Side-chain swaps in a nanobody against a bacterial CAP domain-containing protein

Target, a bacterial CAP domain-containing protein: MKVKNTHSILYSFSLLIITFGFITPSYAEKGKNAEQQELIKLINEGRKKKDLKPLKLGQSEDKAAQKWAEHMQKTNDLVHGGFDGAQCIGEGEDAKKVYNAWMGSKPHREGLMGKEYREIGIGKAGKYWVVNLK

Starting nanobody, numbered sequentially along the chain: QVQLQESGGGLVQAGGSLRLSCAASGTILDIFYAGWYRQAPGKERELVASIDLGGSTNYADSVKGRFTISRDNAKNTVYLQMNSLKPEDTAVYYCAVLVPINAGSIRDKRYWGQGTQVTVSS

A model of the two together, with the target as the first chain:
């Protein structure tokens, strides 16, 4: 990860931290930890294999997903909420485990691979995961 | 509709073992997630153990190393093996499952069993 004093706009990630304000189109991976980034990657790789459009992070879906993951962690209860659209919830220590759990379930697999979706939000808090699709 | 039937509870001496079963019947696309919860008199219900379709498990600290959750997907049944039982494990144990509502629709419905009593005498 590398920081440039010329305002790294193109995901030159990087390294330590300097800050810019983000705009919706640049809602970048920087707000997501490595496991959340891996989950987005796994989902989009699966969608590409089915000739589906990749999902892009959507700011409202993502904030709602993170808030709901934190709610489930606080209550220690796996339950849907915090978003009116399509939502996957699950428990898992890492992205690959939760992704494989959803893809091993035909209803969840068909939902994650829904051709109508364009945006994704991803929340993680402790063992709790939330994916919102729009 | 999904119905859950718990069995395997009862009275046991401290240090003993019990195996709880939770059999699901009805219209089931799959059992995406299952958990065992318990509620002792005067206390709030707490999650004891959980297992998802992919096999990932979680346990309350108070039962780690003594209890094991497992599932048999062919039978739509979830189990809780309870070893080295202590009087403080005395409670009504409930199973709960999350079942997808529709193919392609990302929502699950939670169903609860009626509970089974576990009593551990000292």
């Amino acid at each position: 990860m590398k920081v440039k004093n010329t305002h790294s706009i193109l995901y030159s990630f990087s390294l330590l931290i300097i800050t810019f304000g983000f705009i919706t189109p640049s809602y970048a991976e920087k707000g997501k930890n490595a496991e959340q980034q891996e989950l987005i990657k796994l989902i989009n790789e699966g969608r590409k294999k089915k000739d589906l459009k990749p999902l892009k992070l959507g700011q409202s879906e993502d904030k709602a997903a993170q808030k709901w993951a934190e709610h489930m962690q606080k209550t220690n209860d796996l339950v849907h909420g915090g978003f009116d659209g399509a939502q996957c919830i699950g428990e898992g220590e890492d992205a690959k485990k939760v992704y494989n759990a959803w893809m091993g379930s035909k209803p969840h697999r068909e939902g994650l691979m829904g051709k109508e979706y364009r945006e994704i939000g991803i929340g993680k808090a402790g063992k709790y995961w939330v994916v919102n699709l729009k | 509709q999904v119905q859950l039937q718990e069995s395997g509870g009862g009275l046991v001496q401290a240090g003993g073992s019990l195996r709880l079963s939770c059999a699901a019947s009805g219209t089931i696309l799959d059992i995406f997630y299952a958990g065992w919860y318990r509620q002792a008199p005067g206390k709030e219900r707490e999650l004891v153990a959980s297992i998802d379709l992919g096999g990932s498990t979680n346990y309350a600290d108070s039962v780690k190393g003594r209890f094991t959750i497992s599932r048999d997907n062919a039978k739509n049944t979830v189990y809780l093996q309870m070893n080295s039982l202590k009087p403080e494990d005395t409670a009504v144990y409930y199973c709960a499952v999350l079942v997808p509502i529709n193919a392609g629709s990302i929502r699950d419905k939670r169903y609860w069993g009626q509970g089974t009593q576990v009593t551990v005498s000292s």

All structures and binding effects described here were predicted by computation, and none is an experimental finding.

1. The swap L53N replaced a CDR2 leucine that had rested against target S105. Its predicted effect was stronger binding, and this design became the parent. The asparagine formed a hydrogen bond to the backbone of target A101, in a helix, while binder L29 lost contact with target P107. A short amide probably suited this spot because it could engage a polar backbone group, which leucine's side chain could not.

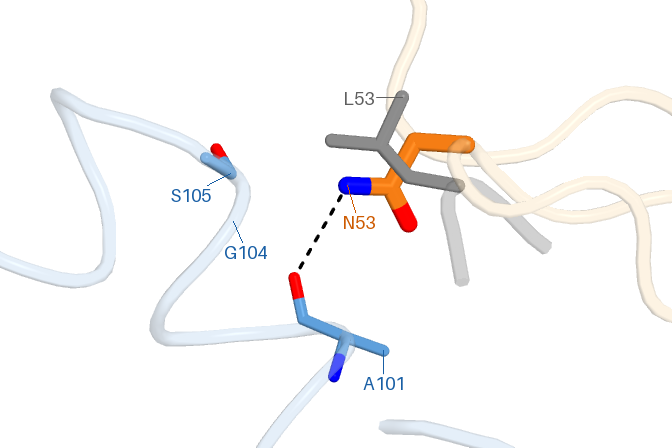
L53N beside target A101, G104 and S105, with the old side chain gray, the new one orange and target residues blue. Each close-up shows one of several predicted models, with close polar atoms joined by dashes; only those that persist from model to model count as bonds in the text.

2. L29D put an acid in place of a CDR1 leucine that no longer had a lasting contact with the target. When it was applied, computed binding stayed about flat, and the parent was kept. The aspartate found no steady partner either, which may explain why so different a side chain mattered so little.

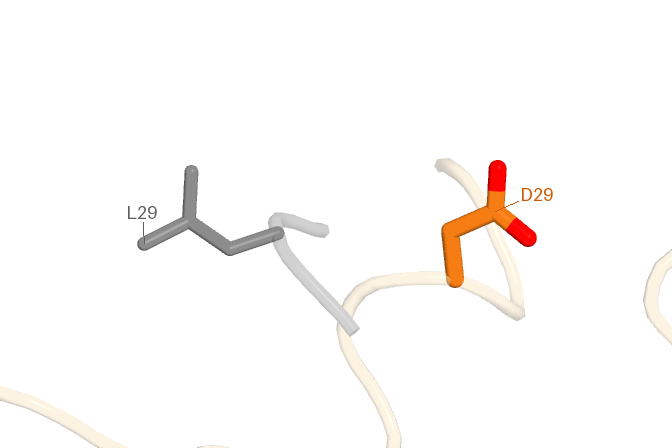
L29D, with the old binder laid onto the new pose and no target residue near enough to draw.

3. S105R changed a serine in the binder's CDR3 that had made no persistent contact. In this variant, the modelled interaction was strengthened, and the swap was carried forward. The arginine hydrogen-bonded to the backbone of target D84 and lay against G85 and A86. Nearby, binder I106 gained packing against target P107, and binder R107 against target Q87. Arginine's length apparently let it reach a target loop beyond the range of serine.

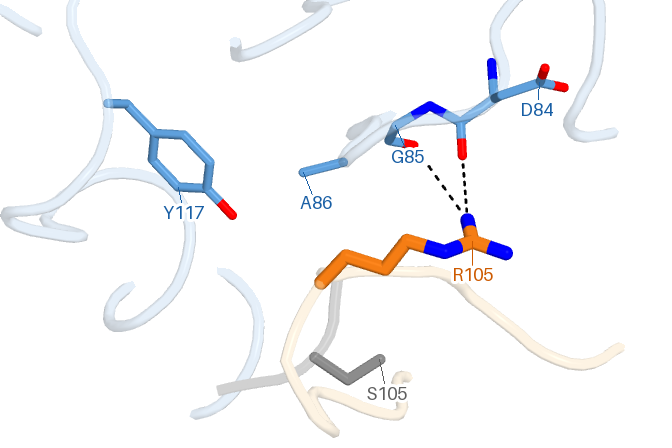
S105R beside target D84, G85, A86 and Y117, with the old binder laid onto the new pose.

4. R110Q replaced a CDR3 arginine that had formed a salt bridge with target D77 and leaned on V79. With this swap, predicted affinity fell sharply, and the arginine was retained. Glutamine hydrogen-bonded to target D77 and the backbone of L78, but the salt bridge was gone, as was a hydrogen bond from binder Y37 to D77. Neutral hydrogen bonds seemed a poor substitute for a positive charge facing this acid.

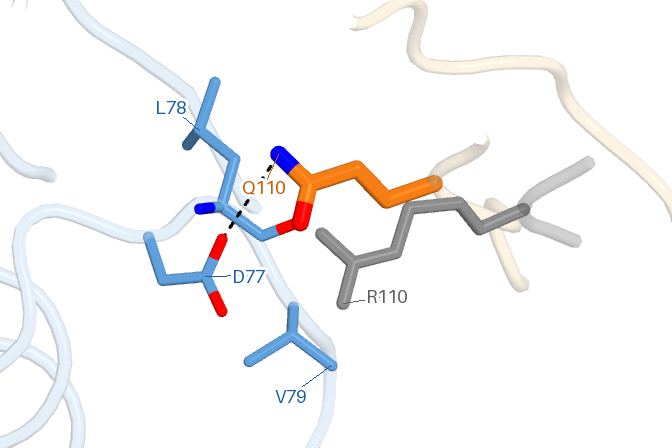
R110Q beside target D77, L78 and V79.

5. In S56D+N102D+D108Y, binder S56 and N102 had only grazed target K97 and E110, respectively, whereas binder D108 had packed against target H80 and hydrogen-bonded to both H80 and H108. The variant showed greatly reduced binding in the prediction and was dropped. It could not be placed reliably on the target, so its contacts were unknown. A bulky ring may have disrupted the bonds to the histidines, and a new acid near target E110 may have been repelled, but neither swap was tested alone.

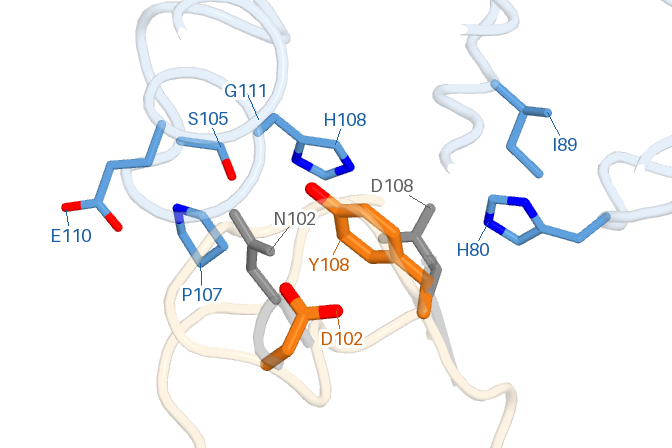
D108Y and N102D near target H80, P107, H108 and E110, with the variant laid onto the parent's pose.

6. L98I exchanged a CDR3 leucine, which had sat against target L78, for its isomer. Here the swap lowered computed binding steeply, and the parent stood. Isoleucine still touched L78, while binder I106 shifted its packing from target P107 to Q87 and binder R107 lost its own packing against Q87. Branching closer to the backbone may have disturbed CDR3, but the contacts did not clearly explain so large a loss.

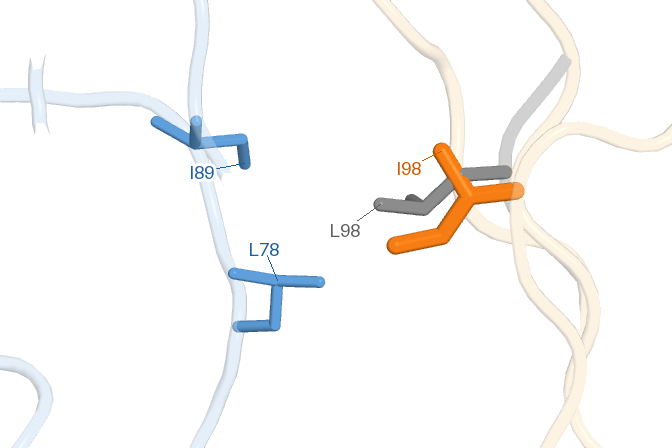
L98I beside target L78 and I89.

7. F32M+Y33I+N58W altered CDR1 and CDR2. Binder F32 had nestled against target A101, W102 and H108; Y33 had touched target L78 and E91 and hydrogen-bonded to the latter; and N58 had packed against and hydrogen-bonded to target K127. The expected effect was much weaker binding, and the design was set aside. Methionine kept the phenylalanine's partners and added target S105, isoleucine touched G90 and E91, and tryptophan lay against K127. The hydrogen bonds from positions 33 and 58 vanished, as did the backbone bond between binder I106 and target Q87. Added nonpolar contact probably failed to repay the lost polar bonds, although no single swap could be blamed.

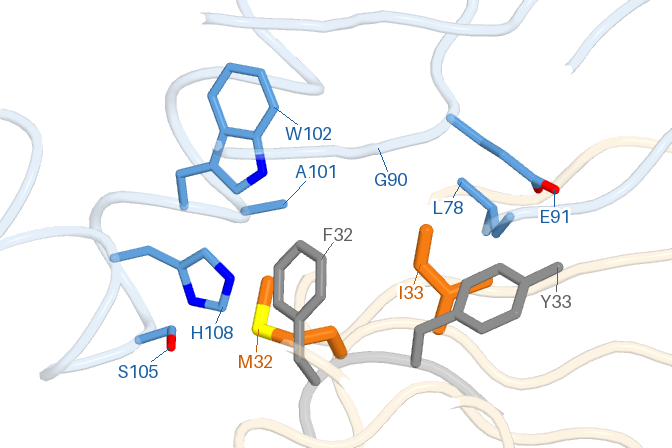
F32M and Y33I beside target L78, G90, E91, A101, W102, S105 and H108.

8. R105Y+R107Y+D108E changed charged residues of CDR3. Binder R105 had hydrogen-bonded to the target backbone at D84, and R107 at F83 and G85, while D108 had engaged target H80 and H108. When these swaps were applied, predicted binding went far down, and none was kept. No trustworthy arrangement of the complex emerged. Tyrosines may have been unable to reproduce the arginines' hold on the backbone, and glutamate may have been too long for the histidines, but these effects could not be separated.

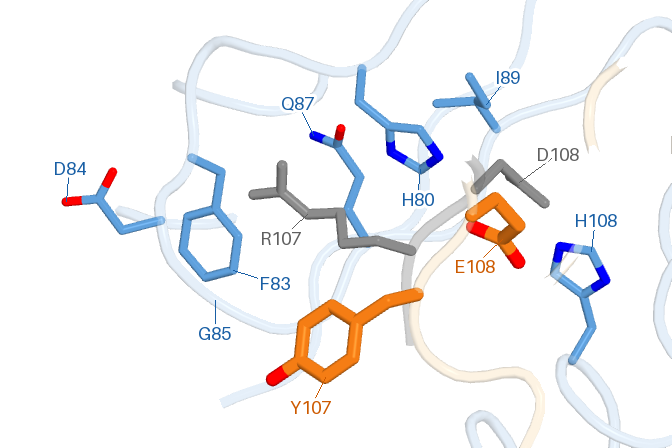
D108E and R107Y near target H80, F83, G85, Q87 and H108, with the variant laid onto the parent's pose.

9. Y33H+P100H+R105L replaced the binder tyrosine that met target L78 and E91, the CDR3 proline lying against target P107 and H108, and the arginine that spanned target D84 to A86. In this variant, the modelled interaction was greatly weakened, so the parent remained. Binder H33 preserved the hydrogen bond to target E91 but no longer packed against it, H100 lost target H108, and L105 merely brushed target P107. The backbone bond from binder I106 to target Q87 also disappeared. The cost plausibly came from loosening at several places together.

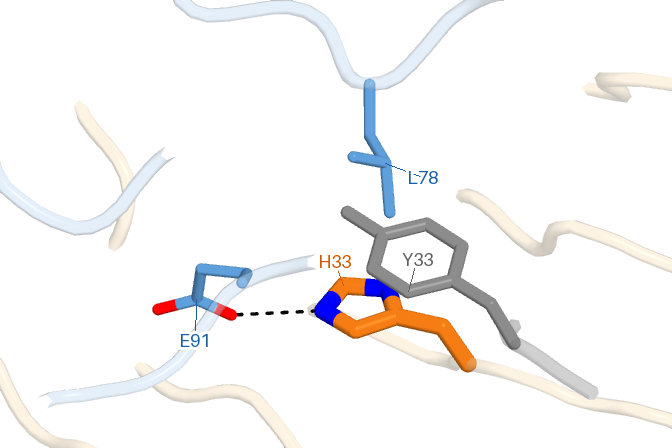
Y33H beside target L78 and E91.

10. D52N+G54I+I106V combined swaps in CDR2 and CDR3. Binder D52 had scarcely reached target E91 and A101, and G54 had no regular partner. Binder I106 had contacted target A86, C88, P107, H108 and G111, with its backbone bonded to that of Q87. With these swaps, predicted affinity rose, and the design became the new parent. N52 remained marginal, I54 settled against target N100 and A101, and V106 kept the backbone bond while giving up C88 and P107. The new packing against the target helix was a plausible source of the gain, though the swaps were not made separately.

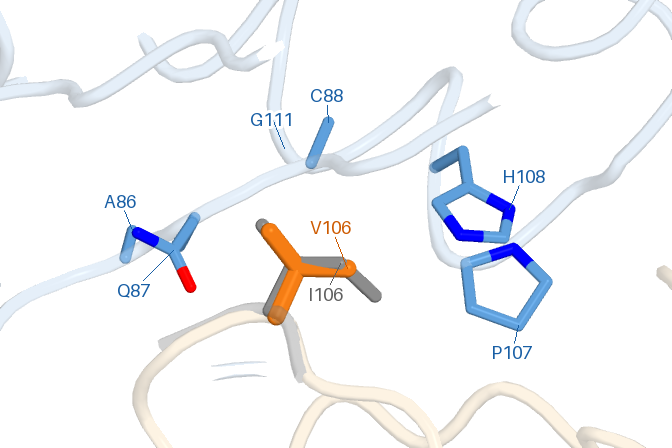
I106V beside target A86, Q87, C88, P107, H108 and G111.

11. I54F put an aromatic ring in place of the CDR2 isoleucine resting on target N100 and A101. The variant showed much reduced binding in the model and was not retained. Phenylalanine touched the same residues, so the contacts did not account for the drop. A large, flat ring may have fitted the helix surface less well than a compact aliphatic group.

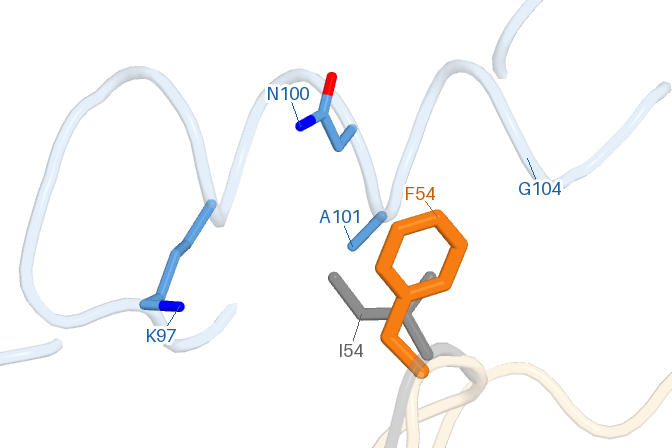
I54F beside target K97, N100, A101 and G104.

12. I54P replaced the same isoleucine, packed against target N100 and A101, with proline. Here the swap lowered predicted binding, and isoleucine stayed. Proline reached only A101, and neighboring binder N53 lost both its hydrogen bond and its packing there. The constrained backbone of proline probably reshaped this part of CDR2.

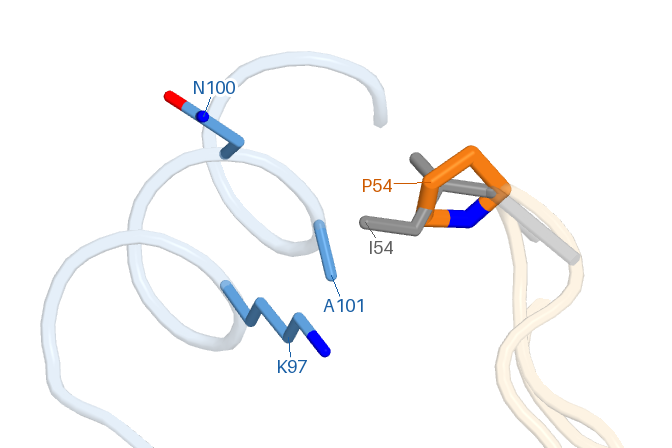
I54P beside target K97, N100 and A101.

13. N58Y changed a CDR2 asparagine that, in the current parent, simply lay against target K127. Binding was predicted to be neither appreciably stronger nor weaker, and the parent was unchanged. Tyrosine made the same contact, suggesting that the site had room for a ring but gained little from it.

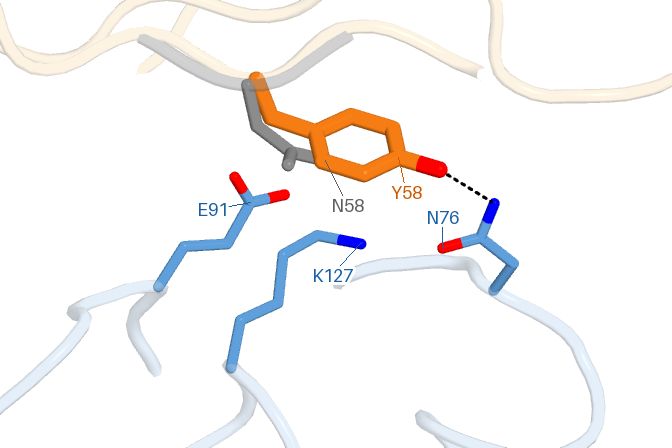
N58Y beside target N76, E91 and K127.

14. I54L moved the branch point of the binder side chain that contacted target N100 and A101. When it was applied, computed binding stayed roughly level, and isoleucine was kept. Leucine covered the same residues, and binder R107 regained packing against target Q87. Set beside phenylalanine and proline, this suggested a preference for a medium-sized, open-chain aliphatic residue, whichever way it branched.

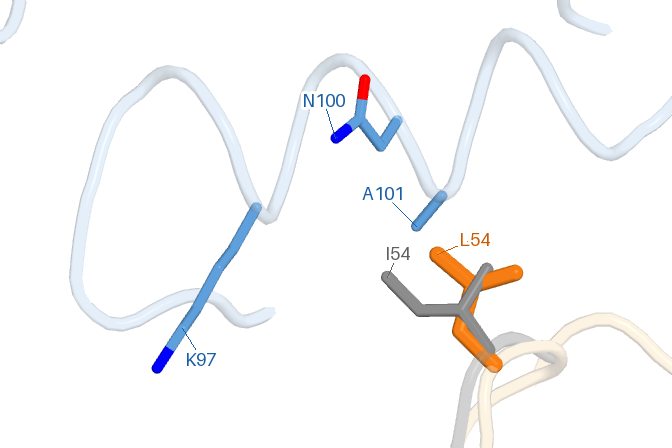
I54L beside target K97, N100 and A101.

15. N53F replaced the CDR2 asparagine that touched target A101 and hydrogen-bonded to its backbone. In this variant, the predicted interaction was severely weakened, and the swap was discarded. The ring lay against target G104 and S105 instead. As with the original leucine, nonpolar contact near S105 appeared to be worth less than asparagine's close polar fit at A101.

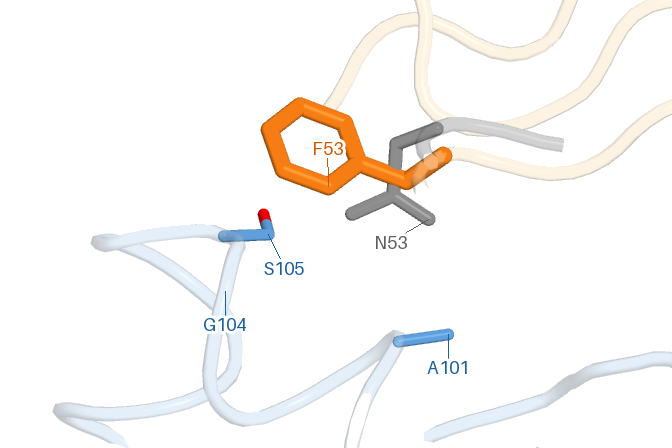
N53F beside target A101, G104 and S105.

16. N53Q added a methylene to that same asparagine, which was packed against and bonded to target A101. With this swap, modelled affinity fell steeply, and the parent was retained. Glutamine kept the backbone hydrogen bond but not the packing. Elsewhere, binder R105 lost contact with target G85 and A86, while binder R45 gained a salt bridge to target D77. The hydrogen bond alone was apparently insufficient, and the longer amide may have shifted how the nanobody sat.

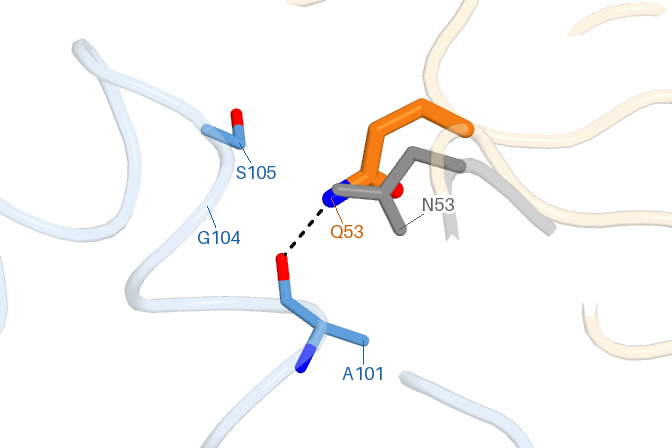
N53Q beside target A101, G104 and S105.

The best design overall was design 10, which carried D52N+L53N+G54I+S105R+I106V relative to the start. It was predicted to bind far better than the starting nanobody, and its interface was modelled with confidence.

Final sequence: QVQLQESGGGLVQAGGSLRLSCAASGTILDIFYAGWYRQAPGKERELVASINNIGSTNYADSVKGRFTISRDNAKNTVYLQMNSLKPEDTAVYYCAVLVPINAGRVRDKRYWGQGTQVTVSS

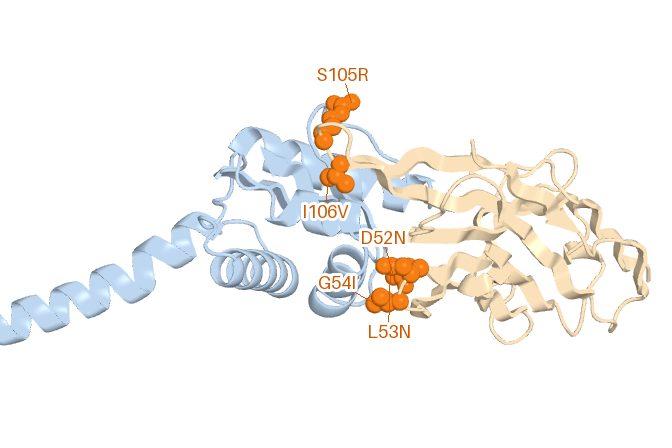
The whole final complex, with the target pale blue, the binder pale orange and side chains that differ from the start as orange spheres.

The predictions favored a binder whose CDR3 met the target stretch from D77 to Q87 with charged side chains: arginines at 105 and 107 for the loop backbone, aspartate at 108 for target H80 and H108, and arginine at 110 for target D77. Nonpolar packing came from binder L98, P100 and V106, the last also pairing its backbone with target Q87. Against the target helix at N100 and A101, the predictions favored asparagine at binder position 53 and isoleucine or leucine at 54. Binder F32 supplied a ring against target W102, and Y33 a hydrogen bond to target E91. The evidence for positions 32, 33, 100, 106, 107 and 108 came only from contacts and combined swaps.

Binder positions 29 and 58 tolerated the single swaps tried. The predictions disfavored a neutral amide at 110, isoleucine at 98, a longer or nonpolar residue at 53, phenylalanine or proline at 54, and combinations that replaced Y33 or D108.